# Design review: a minibinder against the type III chaperone ShcA

The starting design is a 67-residue minibinder that lays a short strand and two helices against ShcA, a type III chaperone protein from Enterobacterales. All structures and binding outcomes here are predicted, not measured.

Target sequence: MSTLFYDTLLRNFSHKLGIPPLKPDKRGACSLIIDEDIPLHIQQDIASQRVLLIALLGDVQDHLPQPLLEANLTAIRDNKPVIAADPRASQYYASHMLEQSSLTADLLALRVGELAEHIRFWRNASQVK

Starting design: SSRSKRNKNGKGVINIEDADDPSLTPKERRFLRFLAEVLDEADAIVPGSGLSFIDKLEVVRARRAAQ

The binder's strand and flanking loops pair with the backbone of target Ser31, Ile33 and Asp35. Its first helix sets Phe31 against a hydrophobic patch and offers Asp40 and Asp43 to target Arg27. From the second helix, Phe53 rests on the target's sheet.

## Design 1

Once asparagine 15 is mutated to glutamine, the predicted interaction with the target weakens. Asn15, on the binder's strand, lies against target Leu22. The variant has no reliable placement, so contacts cannot explain the loss. The starting sequence remains the working design.

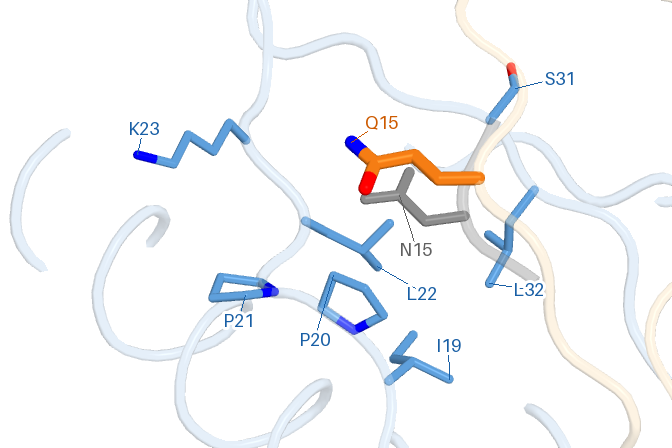
Asparagine 15 to glutamine, with the old side chain gray, the new one orange, and target residues including Leu22, Lys23 and Leu32 blue. Only one of the repeated predictions is pictured each time, with dashes for its possible hydrogen bonds; the discussion ignores those that don't recur across predictions.

## Design 2

Given glycine 12 to proline, the variant is expected to fall short of the working design. Binder Gly12, just before the strand, shares a backbone hydrogen bond with target Asp35, whereas the variant finds no convincing bound position. Proline is rigid and lacks an amide hydrogen, which may spoil this pairing.

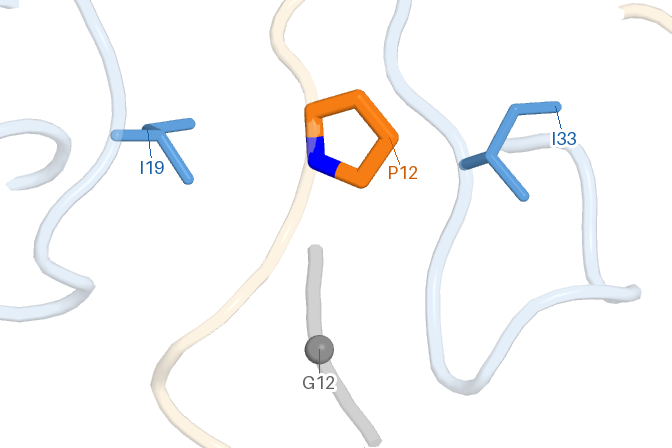
Glycine 12 to proline, overlaid on the earlier pose, near target Ile19 and Ile33.

## Design 3

If asparagine 15 is changed to glutamine, glutamate 28 to glutamine and leucine 35 to methionine, the binder is predicted to bind better. Gln15 keeps target Leu22, adds Leu32 and hydrogen-bonds to the Lys23 backbone. In the binder's first helix, Gln28 still meets target Ile33 and Pro39, while Met35 touches target Ile54 as well as His41.

No mutation can take sole credit, and the poor result for Gln15 alone suggests that context matters. All three enter the working design.

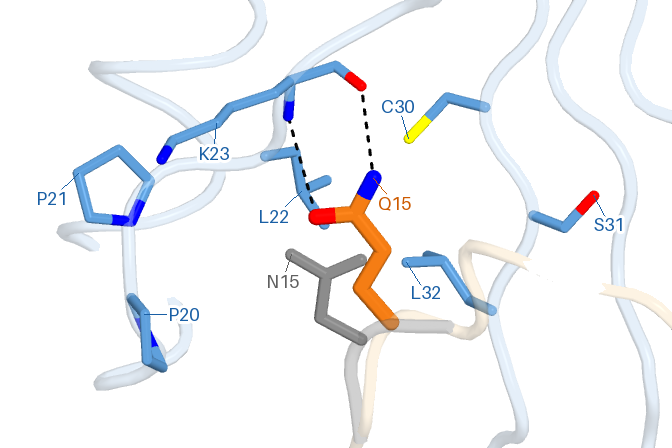
Asparagine 15 to glutamine beside target Leu22, Lys23 and Leu32.

## Design 4

Once isoleucine 14 to proline, aspartate 40 to asparagine and isoleucine 54 to leucine are introduced, the modelled interaction weakens. Binder position 14 loses its backbone hydrogen bond with target Ile33, and the neighboring pairing with target Asp35 goes too. Asn40 reduces a salt bridge with target Arg27 to a hydrogen bond, and position 54 shifts from target Leu52 to Met97. Broken strand pairing is a plausible cause, though it is not isolated.

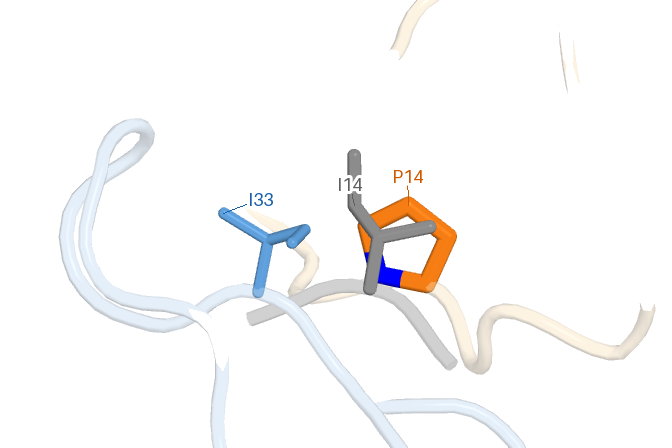
Isoleucine 14 to proline opposite target Ile33.

## Design 5

Given phenylalanine 31 to leucine, predicted binding falls far short of the working design. Binder Phe31 nestles among target Pro39, Leu40, His41, Ala55, Leu56 and Tyr93. The variant cannot be placed with confidence, perhaps because leucine is too small to cover the patch as a flat ring does.

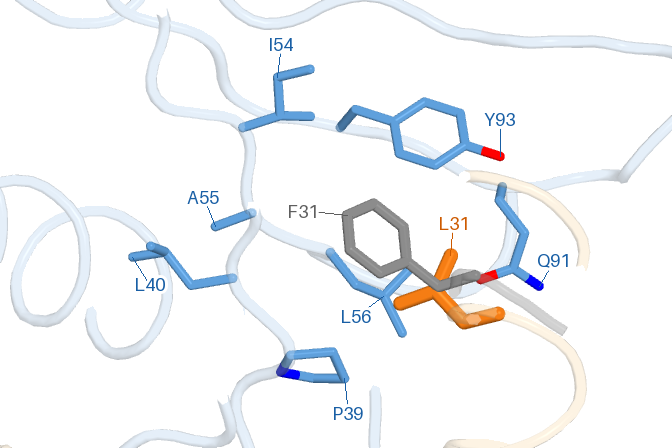
Phenylalanine 31 to leucine among target Pro39, Ala55, Leu56 and Tyr93.

## Design 6

If phenylalanine 53 is mutated to histidine, the binder is expected to bind far worse. Phe53 lies on target Gln43 and Leu52 while its backbone hydrogen-bonds to target Asp45. No dependable complex emerges with histidine, whose smaller, more polar ring probably suits this surface poorly.

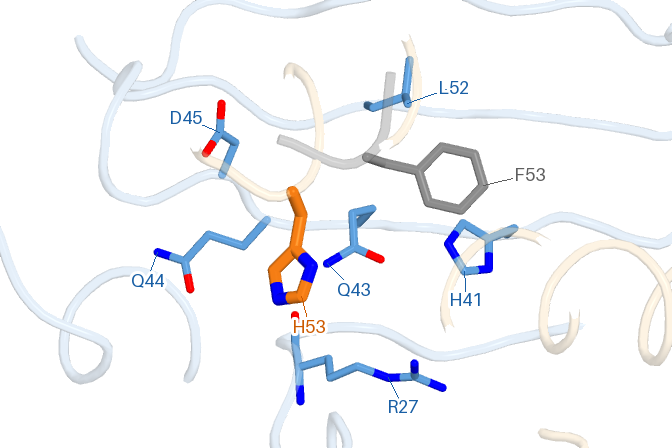
Phenylalanine 53 to histidine near target Gln43, Asp45 and Leu52.

## Design 7

Once methionine 35 is changed to tyrosine, the computed interaction weakens sharply. Tyr35 keeps target Ile54 but gives up His41, and nearby binder Leu32 leaves target Pro39. A bulky, rigid ring may fit badly where leucine and methionine are both accommodated.

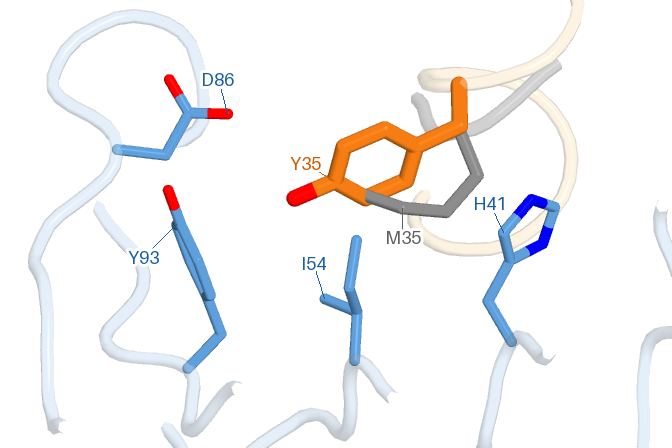
Methionine 35 to tyrosine beside target His41, Ile54 and Tyr93.

## Design 8

Given valine 13 to methionine, phenylalanine 53 to leucine and leucine 57 to glutamate, the variant is expected to trail the working design badly. Binder Val13 sits among target Leu17, Ile19, Leu32 and Ile34, and binder Leu57 only grazes target Asp86. The variant's position is uncertain. Losing the ring at 53 or bringing an acid near Asp86 could each hurt, but the effects cannot be separated.

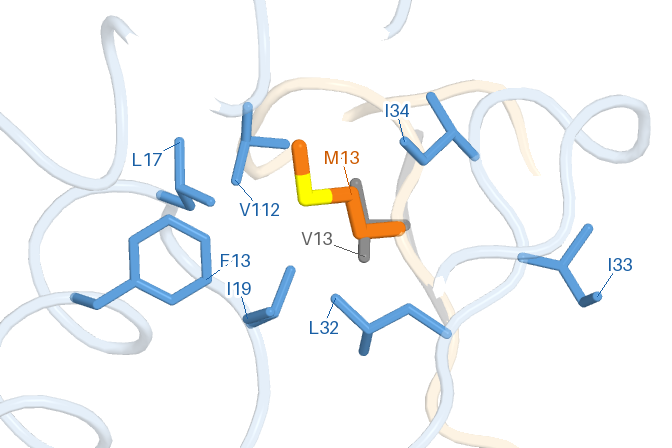
Valine 13 to methionine among target Leu17, Ile19, Leu32 and Ile34.

## Design 9

If asparagine 9 is changed to histidine, the binder is predicted to bind about equally well. Neither side chain at this loop position makes lasting contact with the target, which probably explains the indifference. The working design keeps Asn9.

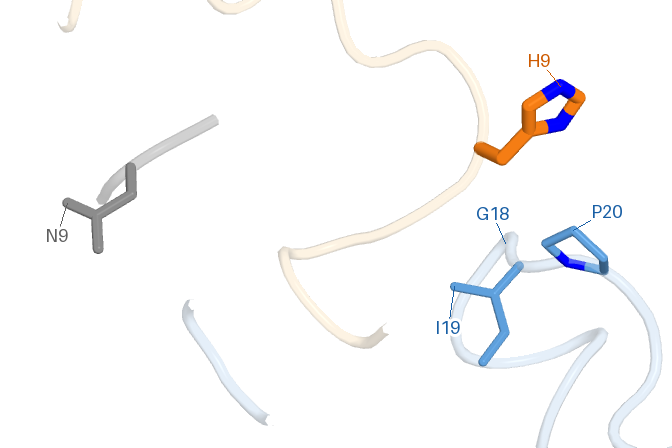
Asparagine 9 to histidine, with the old binder overlaid on the new pose, near target Gly18, Ile19 and Pro20.

## Design 10

Once phenylalanine 31 is mutated to tryptophan, the predicted interaction becomes much weaker. Phenylalanine's seat between target Pro39, Leu56 and Tyr93 gives way to an unresolved binding mode. Since the smaller leucine also fares badly, the patch seems to select for size and shape as well as hydrophobicity.

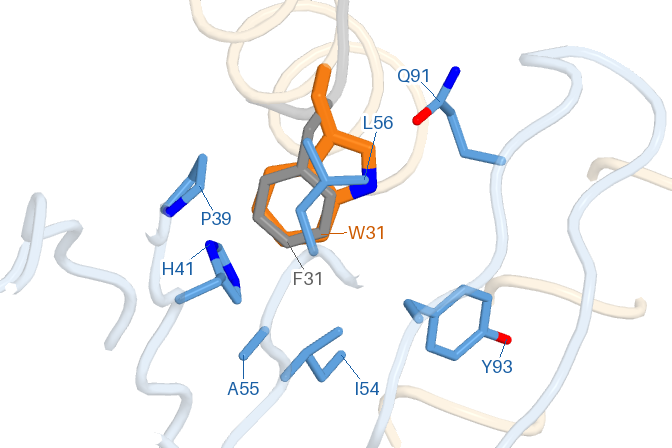
Phenylalanine 31 to tryptophan among target Pro39, His41, Leu56 and Tyr93.

## Design 11

Given valine 13 to tyrosine, lysine 27 to glutamate and glutamine 28 to glutamate, the variant is expected to roughly equal the working design. Tyr13 retains valine's hydrophobic partners and adds target Val112. Glu27 loses target Lys129 and puts a like charge near target Asp59, while Glu28 stays on target Ile33 and Pro39. Gains and losses may cancel, and none of the mutations is kept.

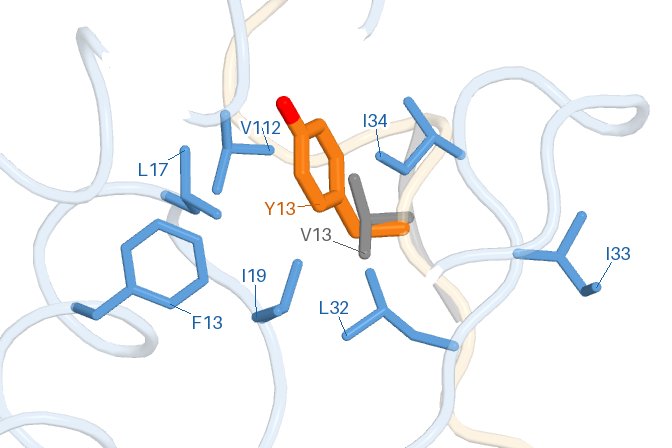
Valine 13 to tyrosine among target Leu17, Ile19, Ile34 and Val112.

## Design 12

If lysine 27 is changed to arginine, phenylalanine 31 to tryptophan and phenylalanine 53 to alanine, modelled binding is far worse. Binder Lys27 lies against target Leu56, Asp59 and Lys129, and both phenylalanines rest on the target's sheet. The variant has no trustworthy pose. Trp31 alone could account for that, and removing the ring at 53 may compound it.

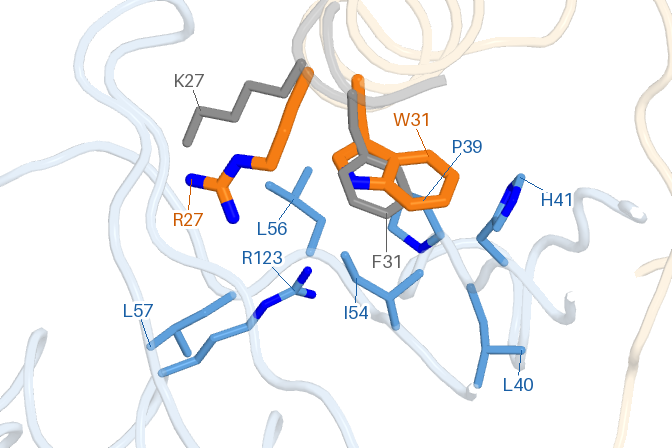
Phenylalanine 31 to tryptophan and lysine 27 to arginine near target Pro39, His41, Leu56 and Arg123.

## Design 13

Once aspartate 43 is mutated to leucine, the computed interaction weakens greatly. Asp43, in the binder's first helix, forms a salt bridge with target Arg27 that leucine cannot make. The variant no longer docks convincingly, suggesting that binder Asp40 is not enough to hold this arginine.

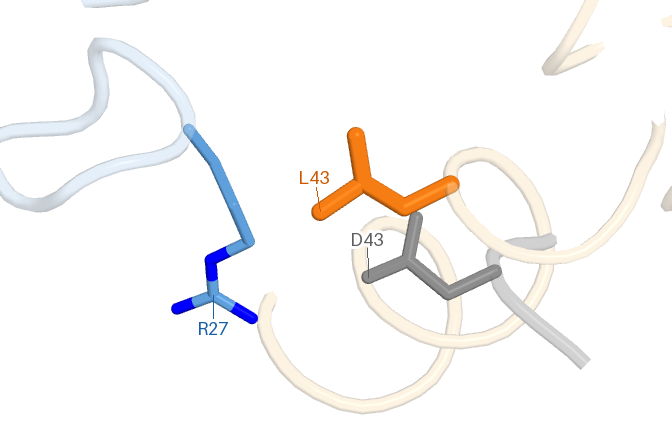
Aspartate 43 to leucine beside target Arg27.

## Design 14

Given glycine 12 to arginine, the variant is expected to surpass the working design in binding. Arg12 preserves the backbone pairing with target Asp35, gains a further hydrogen bond there and forms a salt bridge with target Glu36, although binder Val13 loses target Ile34. A positive side chain on a backbone still able to pair appears to suit this acidic loop. Arg12 is carried forward.

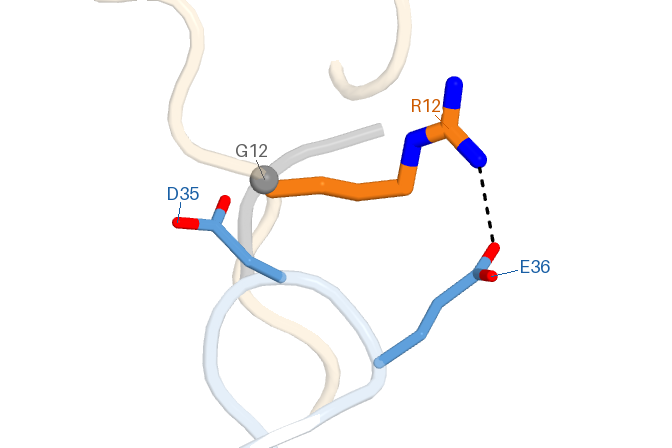
Glycine 12 to arginine beside target Asp35 and Glu36.

## Design 15

If arginine 61 is changed to leucine, the binder is predicted to bind better. Arg61, on the second helix, only brushes target Arg88, and Leu61 is just as marginal against target Asp86. Elsewhere, binder Ile16 gains packing on target Ser31, while binder Arg30 loses its salt bridge with target Asp59. Less repulsion from Arg88 may help, but such faint contacts explain little. Leu61 joins the working design.

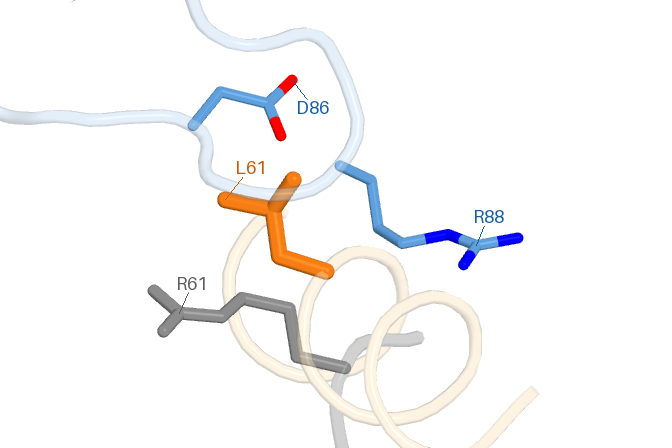
Arginine 61 to leucine near target Asp86 and Arg88.

## Design 16

Once phenylalanine 53 is mutated to tyrosine, the predicted interaction persists at about the same strength. Tyr53 keeps target Gln43 and the backbone hydrogen bond to Asp45, but no longer presses against target Asp45, Leu52 or Ile54. Set beside the histidine result, this suggests that a six-membered aromatic ring is what counts. Phe53 stays.

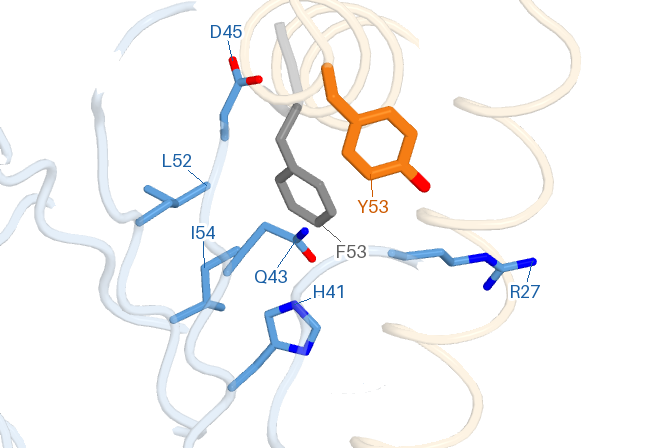
Phenylalanine 53 to tyrosine near target Gln43, Asp45, Leu52 and Ile54.

## Design 17

Given leucine 61 to asparagine, the variant is expected to bind far less well than the working design. Leu61 skims target Asp86, and Asn61 skims both Asp86 and Arg88. Binder Ile16 and Phe53 lose packing on target Ser31 and Asp45 respectively, but other contacts appear, leaving so large a drop unexplained. Leucine may support the binder's helix better than asparagine, a poor helix former.

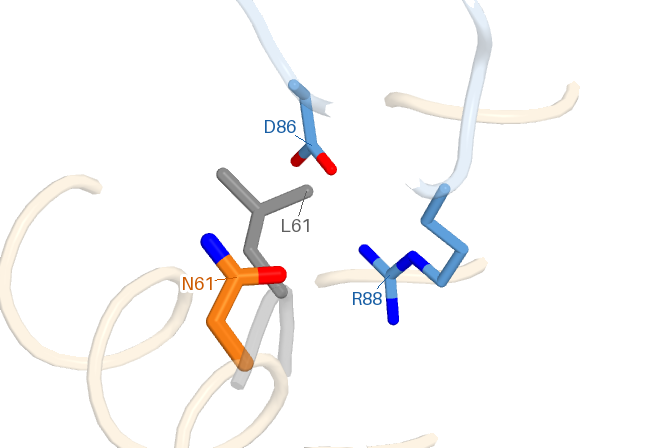
Leucine 61 to asparagine near target Asp86 and Arg88.

## What ShcA wants from a binder

Design 15 is the best overall, with a confidently modelled interface and far better predicted binding than the start. It carries glycine 12 to arginine, asparagine 15 to glutamine, glutamate 28 to glutamine, leucine 35 to methionine and arginine 61 to leucine.

Final design: SSRSKRNKNGKRVIQIEDADDPSLTPKQRRFLRFMAEVLDEADAIVPGSGLSFIDKLEVVLARRAAQ

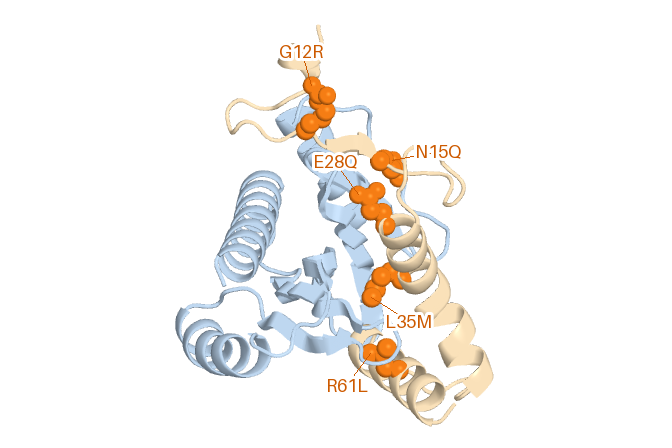
The final complex, with the target pale blue, the binder pale orange and side chains that differ from the start as orange spheres.

The predictions favor a binder whose residues 12 to 16 pair with the target backbone from Ser31 to Asp35, with arginine at 12 facing target Glu36 and a hydrophobic side chain at 13. On the first helix, they favor phenylalanine at 31 for the patch around target Pro39 and Leu56, and acidic residues facing target Arg27, most clearly at 43. Binder Gln15, Gln28 and Met35 are supported only as a set. On the second helix, they favor phenylalanine or tyrosine at 53 and leucine at 61, although the latter has little direct contact.

The predictions argue against proline in the pairing segment, leucine or tryptophan at 31, tyrosine at 35, a hydrophobic replacement for the acid at 43, histidine at 53 and asparagine at 61.